# Mutations in a minibinder against a Uma2 family endonuclease

The target is a Uma2 family endonuclease from Eubacteriales.

Target sequence: MSLPQEKKYSYADLLAWEDDPTHYELYDGQLRALSSPTDVHQLILTELLTQIHTHLRGTCRKIYPAPLDVRLFENNGDNPKNVKTVVQPDLSVACKKNGKVDTRGIHGAPDLIIEILSPSTKQYDCLIKYKLYQQAGVKEYWIVDPDKQLVLVYMLEDGQYYVPEVYTAKDIVPVGVLEDCSVDLTKVFPEE

Starting binder sequence: MSLFEQMVEVWEQLIRAVILGGSAEAFDRLKERFDRLLARYEYPDEEVYRLARKFFKLYNYMSQ

A model of the two together, with the target as the first chain:
């Protein structure tokens, strides 16, 4: 049996650090500092945000770019000291009418999360966040790989992300949780 | 663990190898393992067939 190696943190700790310019994620009390994204990451994020936002205008659903706190397992009214898991996904979609969006971000599972891979995040997005978002009940999860120009789309079925769809830079990707919304990947990956 | 579940595990390993940077030898070993599992089906159903198509779509894309 191994002993705990690190102090466990809560969302209350993150809120106390608002003066720190570093953004943090929290995984069951374990702290992770986020690094600044690259220009390619931001170009991909911008195009995805633009295409999806254009489809969402006039609906209750909103798309949010990072930074924005998503407190995946927070129930309404939970004390921040008891909130141990907080992420900042690259893009999140949630409906404002269902009471899950407040001035600090989203509590509970967004309908859609999109993570754009970087060298510092690949293992988290591929191994840890996949399981975390499945457990939280995120209905649709995208892993976007800029280097391989791939998009993996996991749909939650009976509580599991079983077998993802694979899309390449030539594809049109339907957004399963959004009616009549598709993403044209031919415009997403920069030419370099 | 069922035969289908073993195939899903190989698919998940391929995804990880693609994302995290596997060697050509690692990709070939995963393809060989997937082929052997698929060959054990006498009459694969639609679920098995769909998984095989996804696997080979990704494998072939990485081979270009």
């Amino acid at each position: 049996m191994s002993l705990p190696q690190e102090k466990k943190y809560s969302y209350a700790d993150l809120l106390a650090w608002e003066d720190d310019p570093t953004h943090y994620e929290l995984y069951d009390g374990q702290l992770r500092a986020l690094s600044s994204p690259t220009d390619v990451h931001q170009l991909i994020l911008t195009e995805l945000l633009t295409q999806i936002h254009t489809h969402l205008r006039g609906t209750c659903r909103k798309i949010y770019p990072a930074p924005l706190d998503v407190r995946l397992f927070e129930n309404n009214g939970d004390n921040p000291k008891n909130v141990k898991t907080v992420v900042q996904p690259d893009l999140s979609v949630a409906c404002k009418k269902n009471g899950k969006v407040d001035t600090r971000g989203i509590h509970g599972a967004p309908d859609l999360i999109i993570e754009i891979l970087s060298p510092s995040t690949k293992q988290y997005d591929c191994l840890i966040k996949y399981k975390l978002y499945q457990q939280a009940g995120v209905k649709e999860y995208w892993i976007v790989d800029p280097d391989k120009q791939l998009v993996l789309v996991y749909m939650l079925e009976d509580g599991q992300y079983y077998v993802p769809e694979v899309y390449t830079a030539k594809d049109i990707v339907p957004v399963g949780v959004l009616e009549d919304c598709s993403v044209d990947l031919t415009k997403v990956f920069p030419e370099e | 663990m069922s035969l289908f579940e073993q195939m899903v595990e190989v698919w998940e390993q391929l995804i990880r190898a693609v994302i995290l940077g596997g060697s050509a030898e690692a990709f070939d070993r995963l393809k060989e393992r997937f082929d052997r599992l698929l060959a054990r089906y006498e009459y694969p159903d639609e679920e098995v067939y769909r998984l095989a198509r996804k696997f080979f779509k990704l494998y072939n894309y990485m081979s270009q």

Every structure and every effect on binding described here is a computational prediction, not a measurement.

Trial 1. We model Val8→Glu in helix 1 of the starting binder, our initial template, and it appears to impair binding. Val8 has no steady contact with the target, whereas the glutamate lies against the target's Val163. That added contact puts a carboxylate beside a hydrophobic side chain, and the cost of partly shielding the charge from water probably outweighs the packing. We keep Val8.

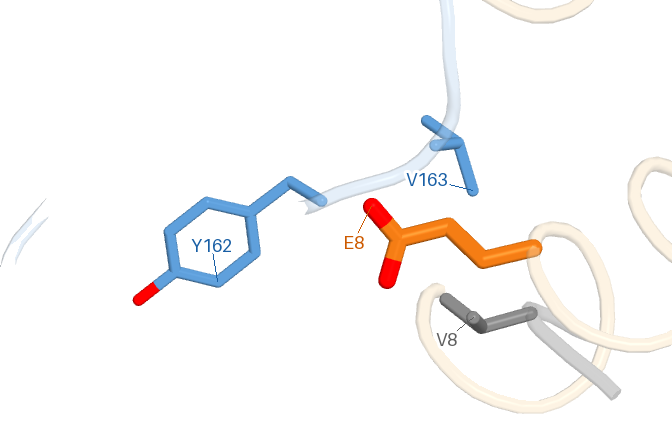
Val8→Glu beside the target's Tyr162 and Val163, with the old side chain in gray, the new one in orange and the target's residues in blue. Here and below, any dashes link polar atoms that lie close in one sampled model; only those that persist from model to model count as bonds in the text.

Trial 2. Once Glu5→Ala is introduced in helix 1, the binder is predicted to bind about as tightly as before. Neither side chain settles against the target, so removing the charge has little to act on at the interface. The template stays as it is.

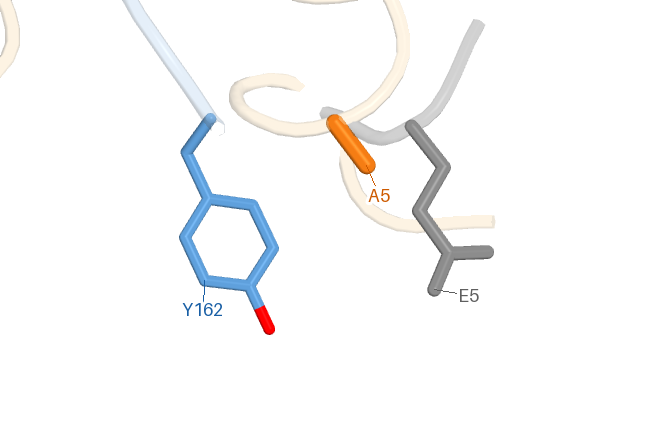
Glu5→Ala, shown with the target's Tyr162.

Trial 3. Carrying Met62→Val, near the end of helix 3, the binder is essentially unchanged from the template in predicted binding. Met62 packs against the target's Lys148, a loop residue, and the shorter valine loses that contact. The binder's Val18 now leans on the same lysine, which may make up the difference. We leave the methionine in place.

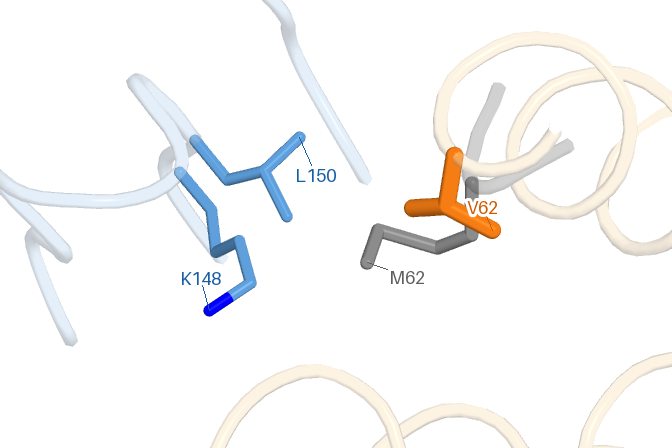
Met62→Val near the target's Lys148 and Leu150.

Trial 4. Under Tyr61→Lys, in helix 3, the interface is expected to become far weaker. The tyrosine hydrogen-bonds to the target's backbone at Lys148 and Gln149 while resting on Leu150 and Thr168. Lysine retains only the Leu150 contact, and new packing between the binder's Lys54 and the target's Pro164 does not compensate. A thin, flexible chain seems a poor substitute for a ring that both covers surface and positions a polar group. Tyr61 stays.

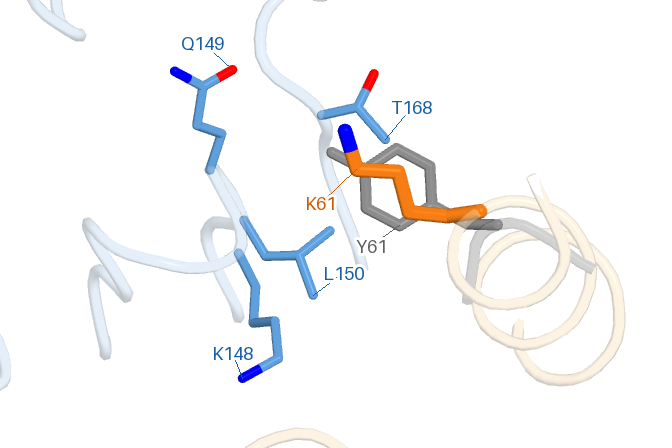
Tyr61→Lys among the target's Lys148, Gln149, Leu150 and Thr168.

Trial 5. The mutation modeled here is Glu12→His, in helix 1, and it appears to leave binding much as it was. Glu12 only grazes the target's Tyr130. Histidine makes a hydrogen bond to the backbone of the target's Tyr162, and the binder's Arg50 picks up a salt bridge with Glu165. Such polar contacts often do little more than replace interactions with water, which may be why they bring no clear gain. The mutation is not adopted.

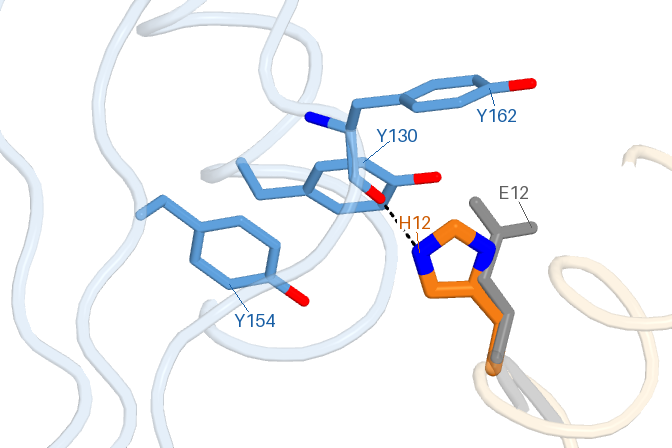
Glu12→His with the target's Tyr130, Tyr154 and Tyr162.

Trial 6. With Phe4→Trp at the start of helix 1, the binder is predicted to be neither appreciably tighter nor weaker. Phe4 packs on the target's Tyr162, while the larger indole gives that up and only brushes Val163. Farther along the helix, the binder's Leu20 gains contact with the target's Leu127. The Tyr162 contact looks dispensable, or at least easily offset, and the template is unchanged.

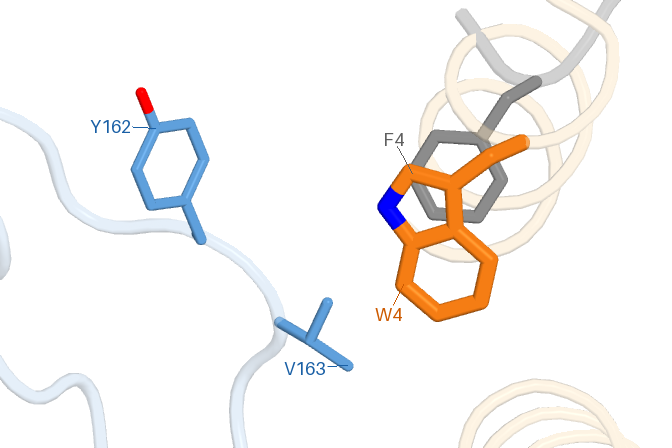
Phe4→Trp beside the target's Tyr162 and Val163.

Trial 7. Carrying Leu58→Glu in helix 3, the binder is severely impaired in predicted binding. Leu58 packs against Leu150 on one of the target's strands. The variant cannot be placed on the target with confidence, so we have no reliable new contacts to read. The likely explanation is that a charge cannot be accommodated where these hydrophobic surfaces meet. We retain the leucine.

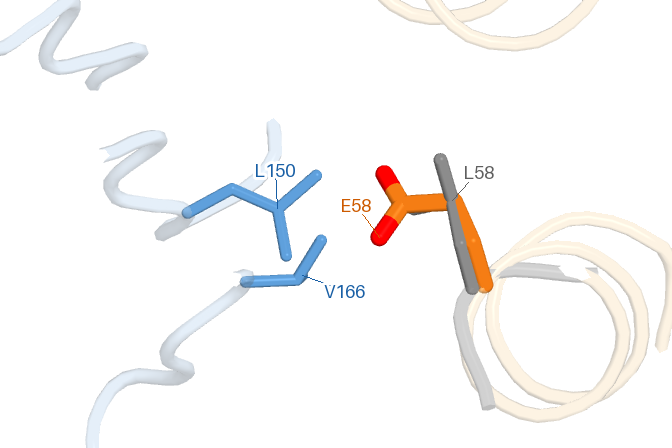
Leu58→Glu near the target's Leu150 and Val166, with the variant laid onto the template's pose.

Trial 8. Under Tyr61→Arg, the modeled interface becomes weaker, though less drastically than with lysine. Arginine preserves the packing on the target's Leu150 and Thr168 and the hydrogen bond to the Lys148 backbone, but loses the bond to Gln149. The binder's Ile19 also gains contact with the target's Lys122. The flat guanidinium probably imitates part of the ring, at the price of flexibility and a positive charge near Lys148. Tyr61 remains in the template.

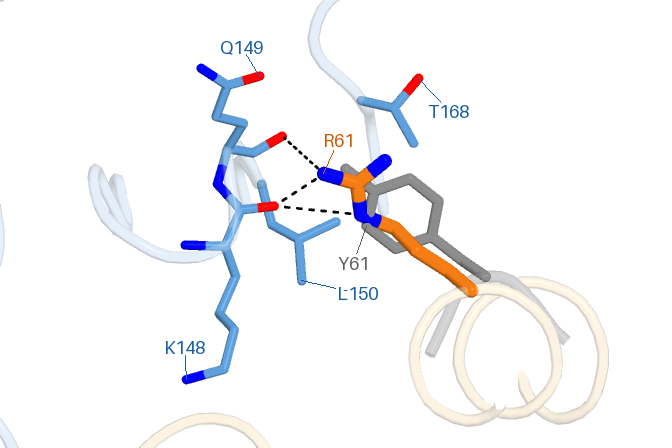
Tyr61→Arg among the target's Lys148, Gln149, Leu150 and Thr168.

Trial 9. Here we model Lys54→Arg, in helix 3, and it appears to enhance binding. Lys54 already packs on the target's Val163 and forms a salt bridge with Glu165. Arginine keeps both, extends its packing over Pro164 and Glu165, and adds a hydrogen bond to the Val163 backbone. Its broader head, with more hydrogen-bond donors, presumably suits a stretch where an acid lies next to an accessible backbone. This variant becomes the template.

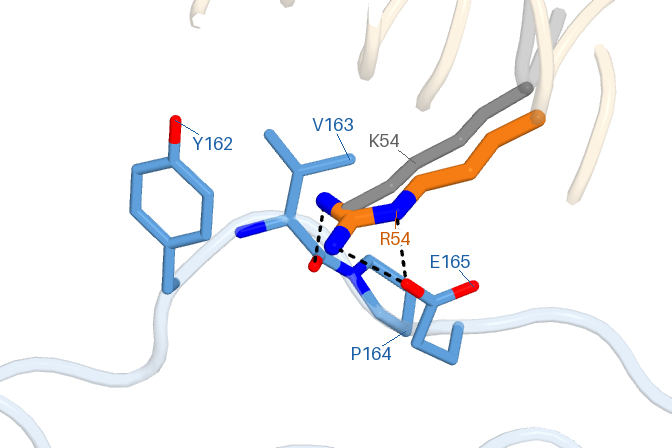
Lys54→Arg along the target's Tyr162, Val163, Pro164 and Glu165.

Trial 10. Once Phe56→Tyr is introduced, predicted binding is about the same as the new template's. Although position 56 is in helix 3, neither ring makes steady contact with the target, so the added hydroxyl has no partner there. We keep Phe56.

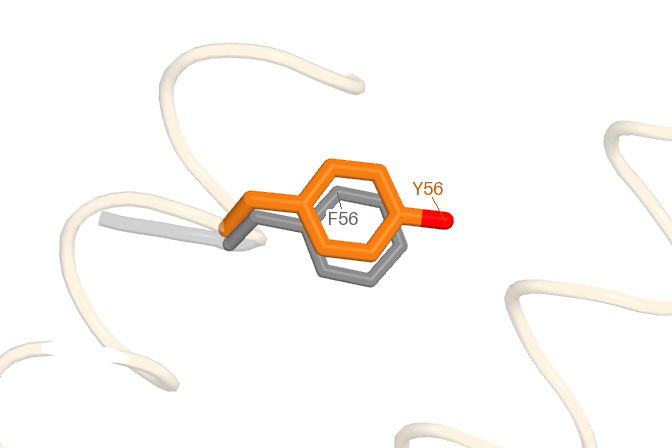
Phe56→Tyr, with no target residue close enough to be drawn.

Trial 11. Carrying Val18→Ala in helix 1, the binder shows little change in computed binding. Position 18 hydrogen-bonds to the target's Lys148 through its own backbone, which alanine does just as valine did. The binder's Arg54 loses its bond to the Val163 backbone without evident cost, so that bond alone may not explain arginine's advantage. Val18 is retained.

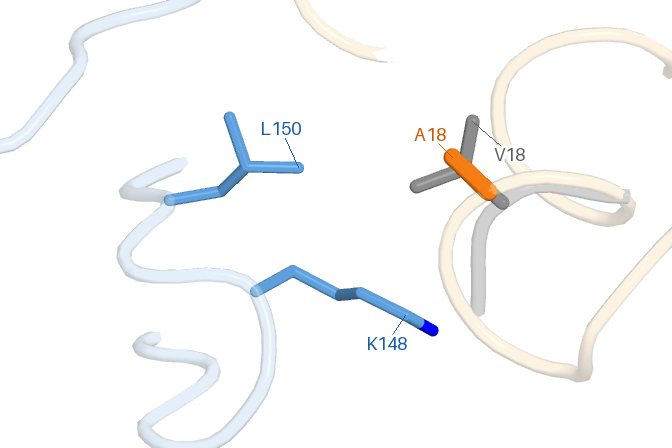
Val18→Ala near the target's Lys148 and Leu150.

Trial 12. Under Tyr61→His, the interface is expected to remain about as strong. Histidine packs on the target's Leu150 and Thr168 and bonds to the Lys148 backbone, while the Gln149 bond is lost, as is the bond from the binder's Arg54 to Val163. Arginine at position 61 has the same partners yet falls short of tyrosine, so the contacts alone do not explain the difference. I would infer that a rigid, largely uncharged ring is what counts. With no gain, the template keeps its tyrosine.

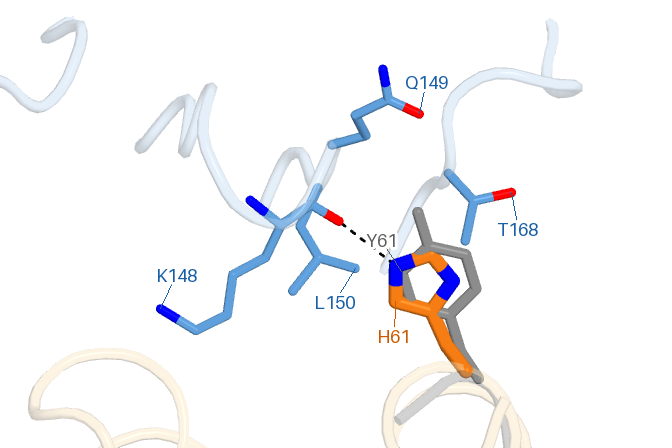
Tyr61→His among the target's Lys148, Gln149, Leu150 and Thr168.

Trial 13. The next mutation modeled is Tyr61→Asn, and it appears to impair binding. Asparagine makes neither of the tyrosine's hydrogen bonds to the target's backbone and only skims Leu150 and Thr168. Being neutral and polar is apparently not enough, and the position also seems to need the reach and flat surface of a ring. We set the mutation aside.

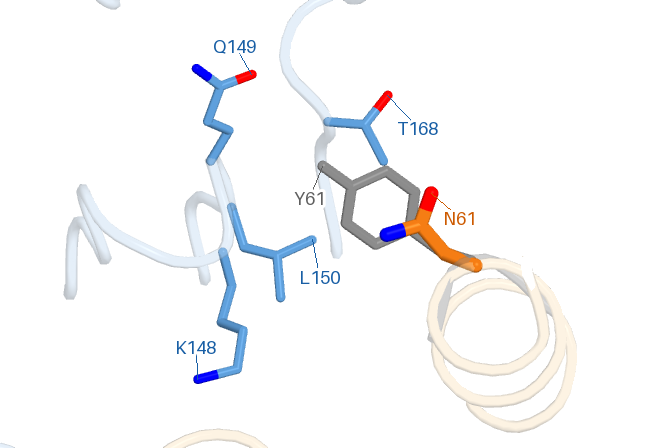
Tyr61→Asn among the target's Lys148, Gln149, Leu150 and Thr168.

Trial 14. Once Glu47→Met is introduced in helix 3, the binder is predicted to bind more tightly. Glu47 makes only glancing contact with the target's Tyr162, and methionine is just as tentative against Glu157, so direct contacts do not account for the gain. Removing a negative charge near the target's Glu157 may help, but that is conjecture. Met47 joins Arg54 in the template.

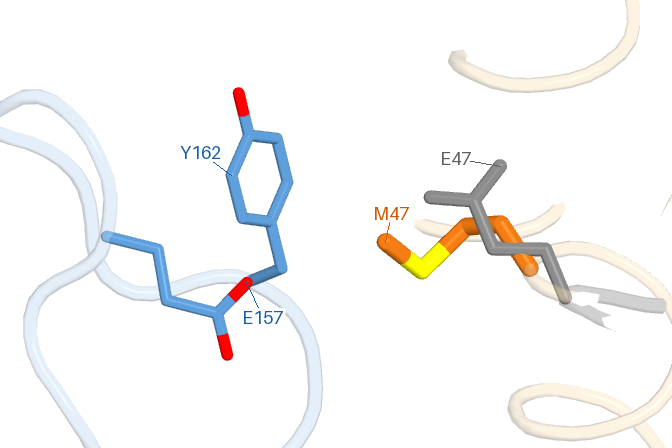
Glu47→Met near the target's Glu157 and Tyr162.

Trial 15. Carrying Ile19→Trp in helix 1, the binder falls below the template in predicted binding. In this template, Ile19 packs on the target's Leu117 and Leu127. Tryptophan keeps Leu117, gives up Leu127 and reaches Cys126, Ile143 and Leu152, while the binder's Val18 gains packing on Lys148. The indole touches more of this hydrophobic site between the target's helix and strands, but is probably too bulky to sit comfortably. Ile19 stays.

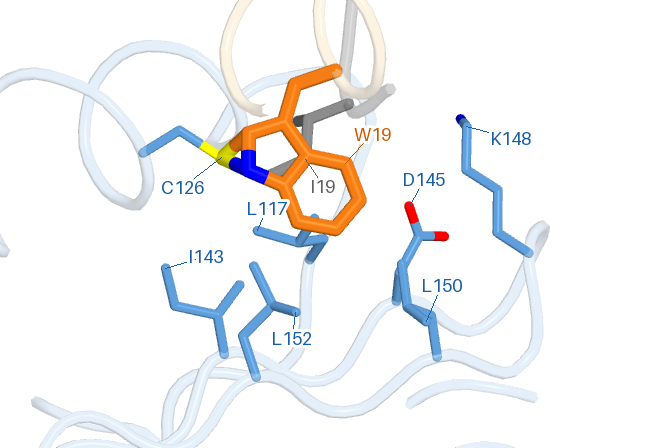
Ile19→Trp with the target's Leu117, Cys126, Ile143, Asp145, Lys148, Leu150 and Leu152.

Trial 16. Under Lys57→Glu, in helix 3, the predicted interface becomes much weaker. Lys57 packs on the target's Val166, hydrogen-bonds to its backbone and forms a salt bridge with Asp171. Glutamate holds none of these. The neighboring Leu58 of the binder also loses Val166, although Arg54 gains packing on Val163. A carboxylate cannot donate to a backbone carbonyl and should be repelled by Asp171, which plausibly explains the size of the loss. We keep the lysine.

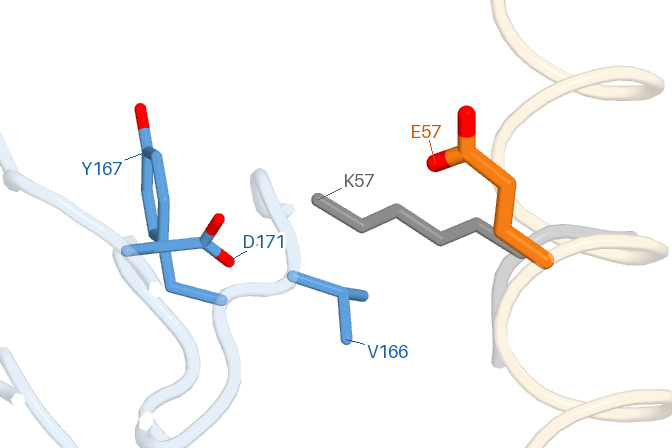
Lys57→Glu beside the target's Val166, Tyr167 and Asp171.

Trial 17. We now model Ile19→Asn, and it appears to impair binding severely. The packing on the target's Leu117 and Leu127 gives way to faint contact with Lys122 and Cys126, and the binder's Ile15 comes off Pro164. New packing of the binder's Val18 on Lys148 and Arg54 on Val163 does not rescue it. Taken with tryptophan, this suggests that the site needs a hydrophobic side chain of moderate size. The template keeps Ile19.

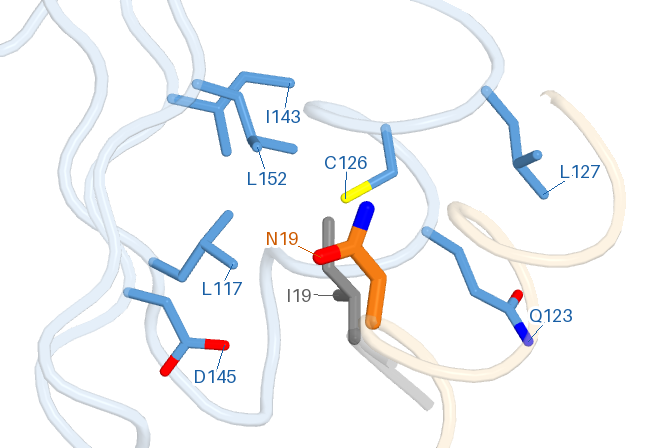
Ile19→Asn with the target's Leu117, Gln123, Cys126, Leu127, Ile143, Asp145 and Leu152.

Trial 18. With Trp11→Phe in helix 1, the binder is expected to bind more tightly. Trp11 lies across the target's Val163, Pro164 and Val166. Phenylalanine gives up Val166 but keeps the others, and the binder's Val8 now packs on Val163. The smaller ring may let this part of the helix settle more snugly against the target's loop. We carry the mutation forward.

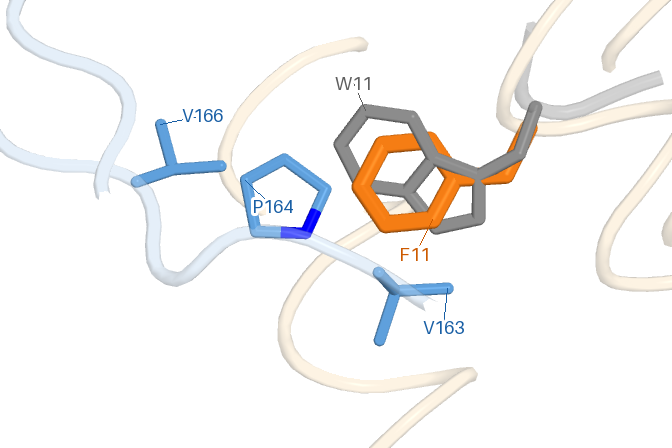
Trp11→Phe against the target's Val163, Pro164 and Val166.

The best design overall combines Lys54→Arg, Glu47→Met and Trp11→Phe. It is predicted to bind far better than the starting design, and its modeled interface is a confident one.

Final binder sequence: MSLFEQMVEVFEQLIRAVILGGSAEAFDRLKERFDRLLARYEYPDEMVYRLARRFFKLYNYMSQ

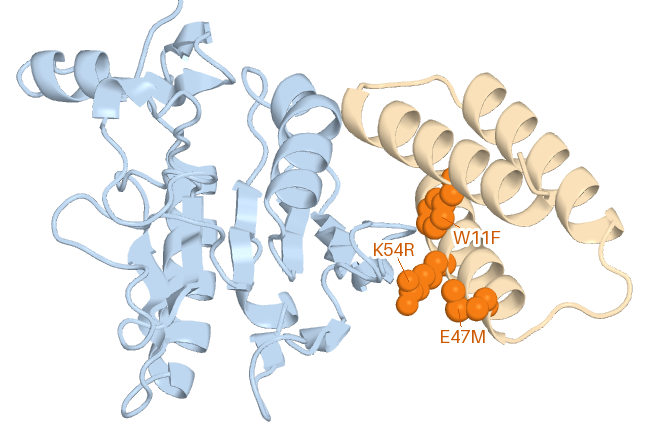
The final complex, with the target in pale blue, the binder in pale orange and the side chains that differ from the start as orange spheres.

The predictions favor a binder that covers the target's hydrophobic surface with side chains of the appropriate size. In helix 1, that means a medium aliphatic residue such as Ile19 near the target's Leu117 and Cys126, and phenylalanine rather than tryptophan at position 11, over Val163 and Pro164. In helix 3, they favor Leu58 against the target's Leu150 and Val166, and a ring that can hydrogen-bond, tyrosine or histidine, at position 61 by the Lys148 backbone.

They also favor positive charge facing the target's acids, with Arg54 at Glu165 and Lys57 at Asp171, and methionine over glutamate at position 47. In the final model the binder's Arg50 and Arg53 also pair with the target's Glu157 and Glu165, though no trial tests their contribution. Binder positions 4, 5, 12, 18, 56 and 62 each tolerate the one substitution tried. The changes to avoid, on these predictions, are an acid at position 8, 57 or 58, a bulky or small polar residue at 19, and a flexible cation or short amide at 61.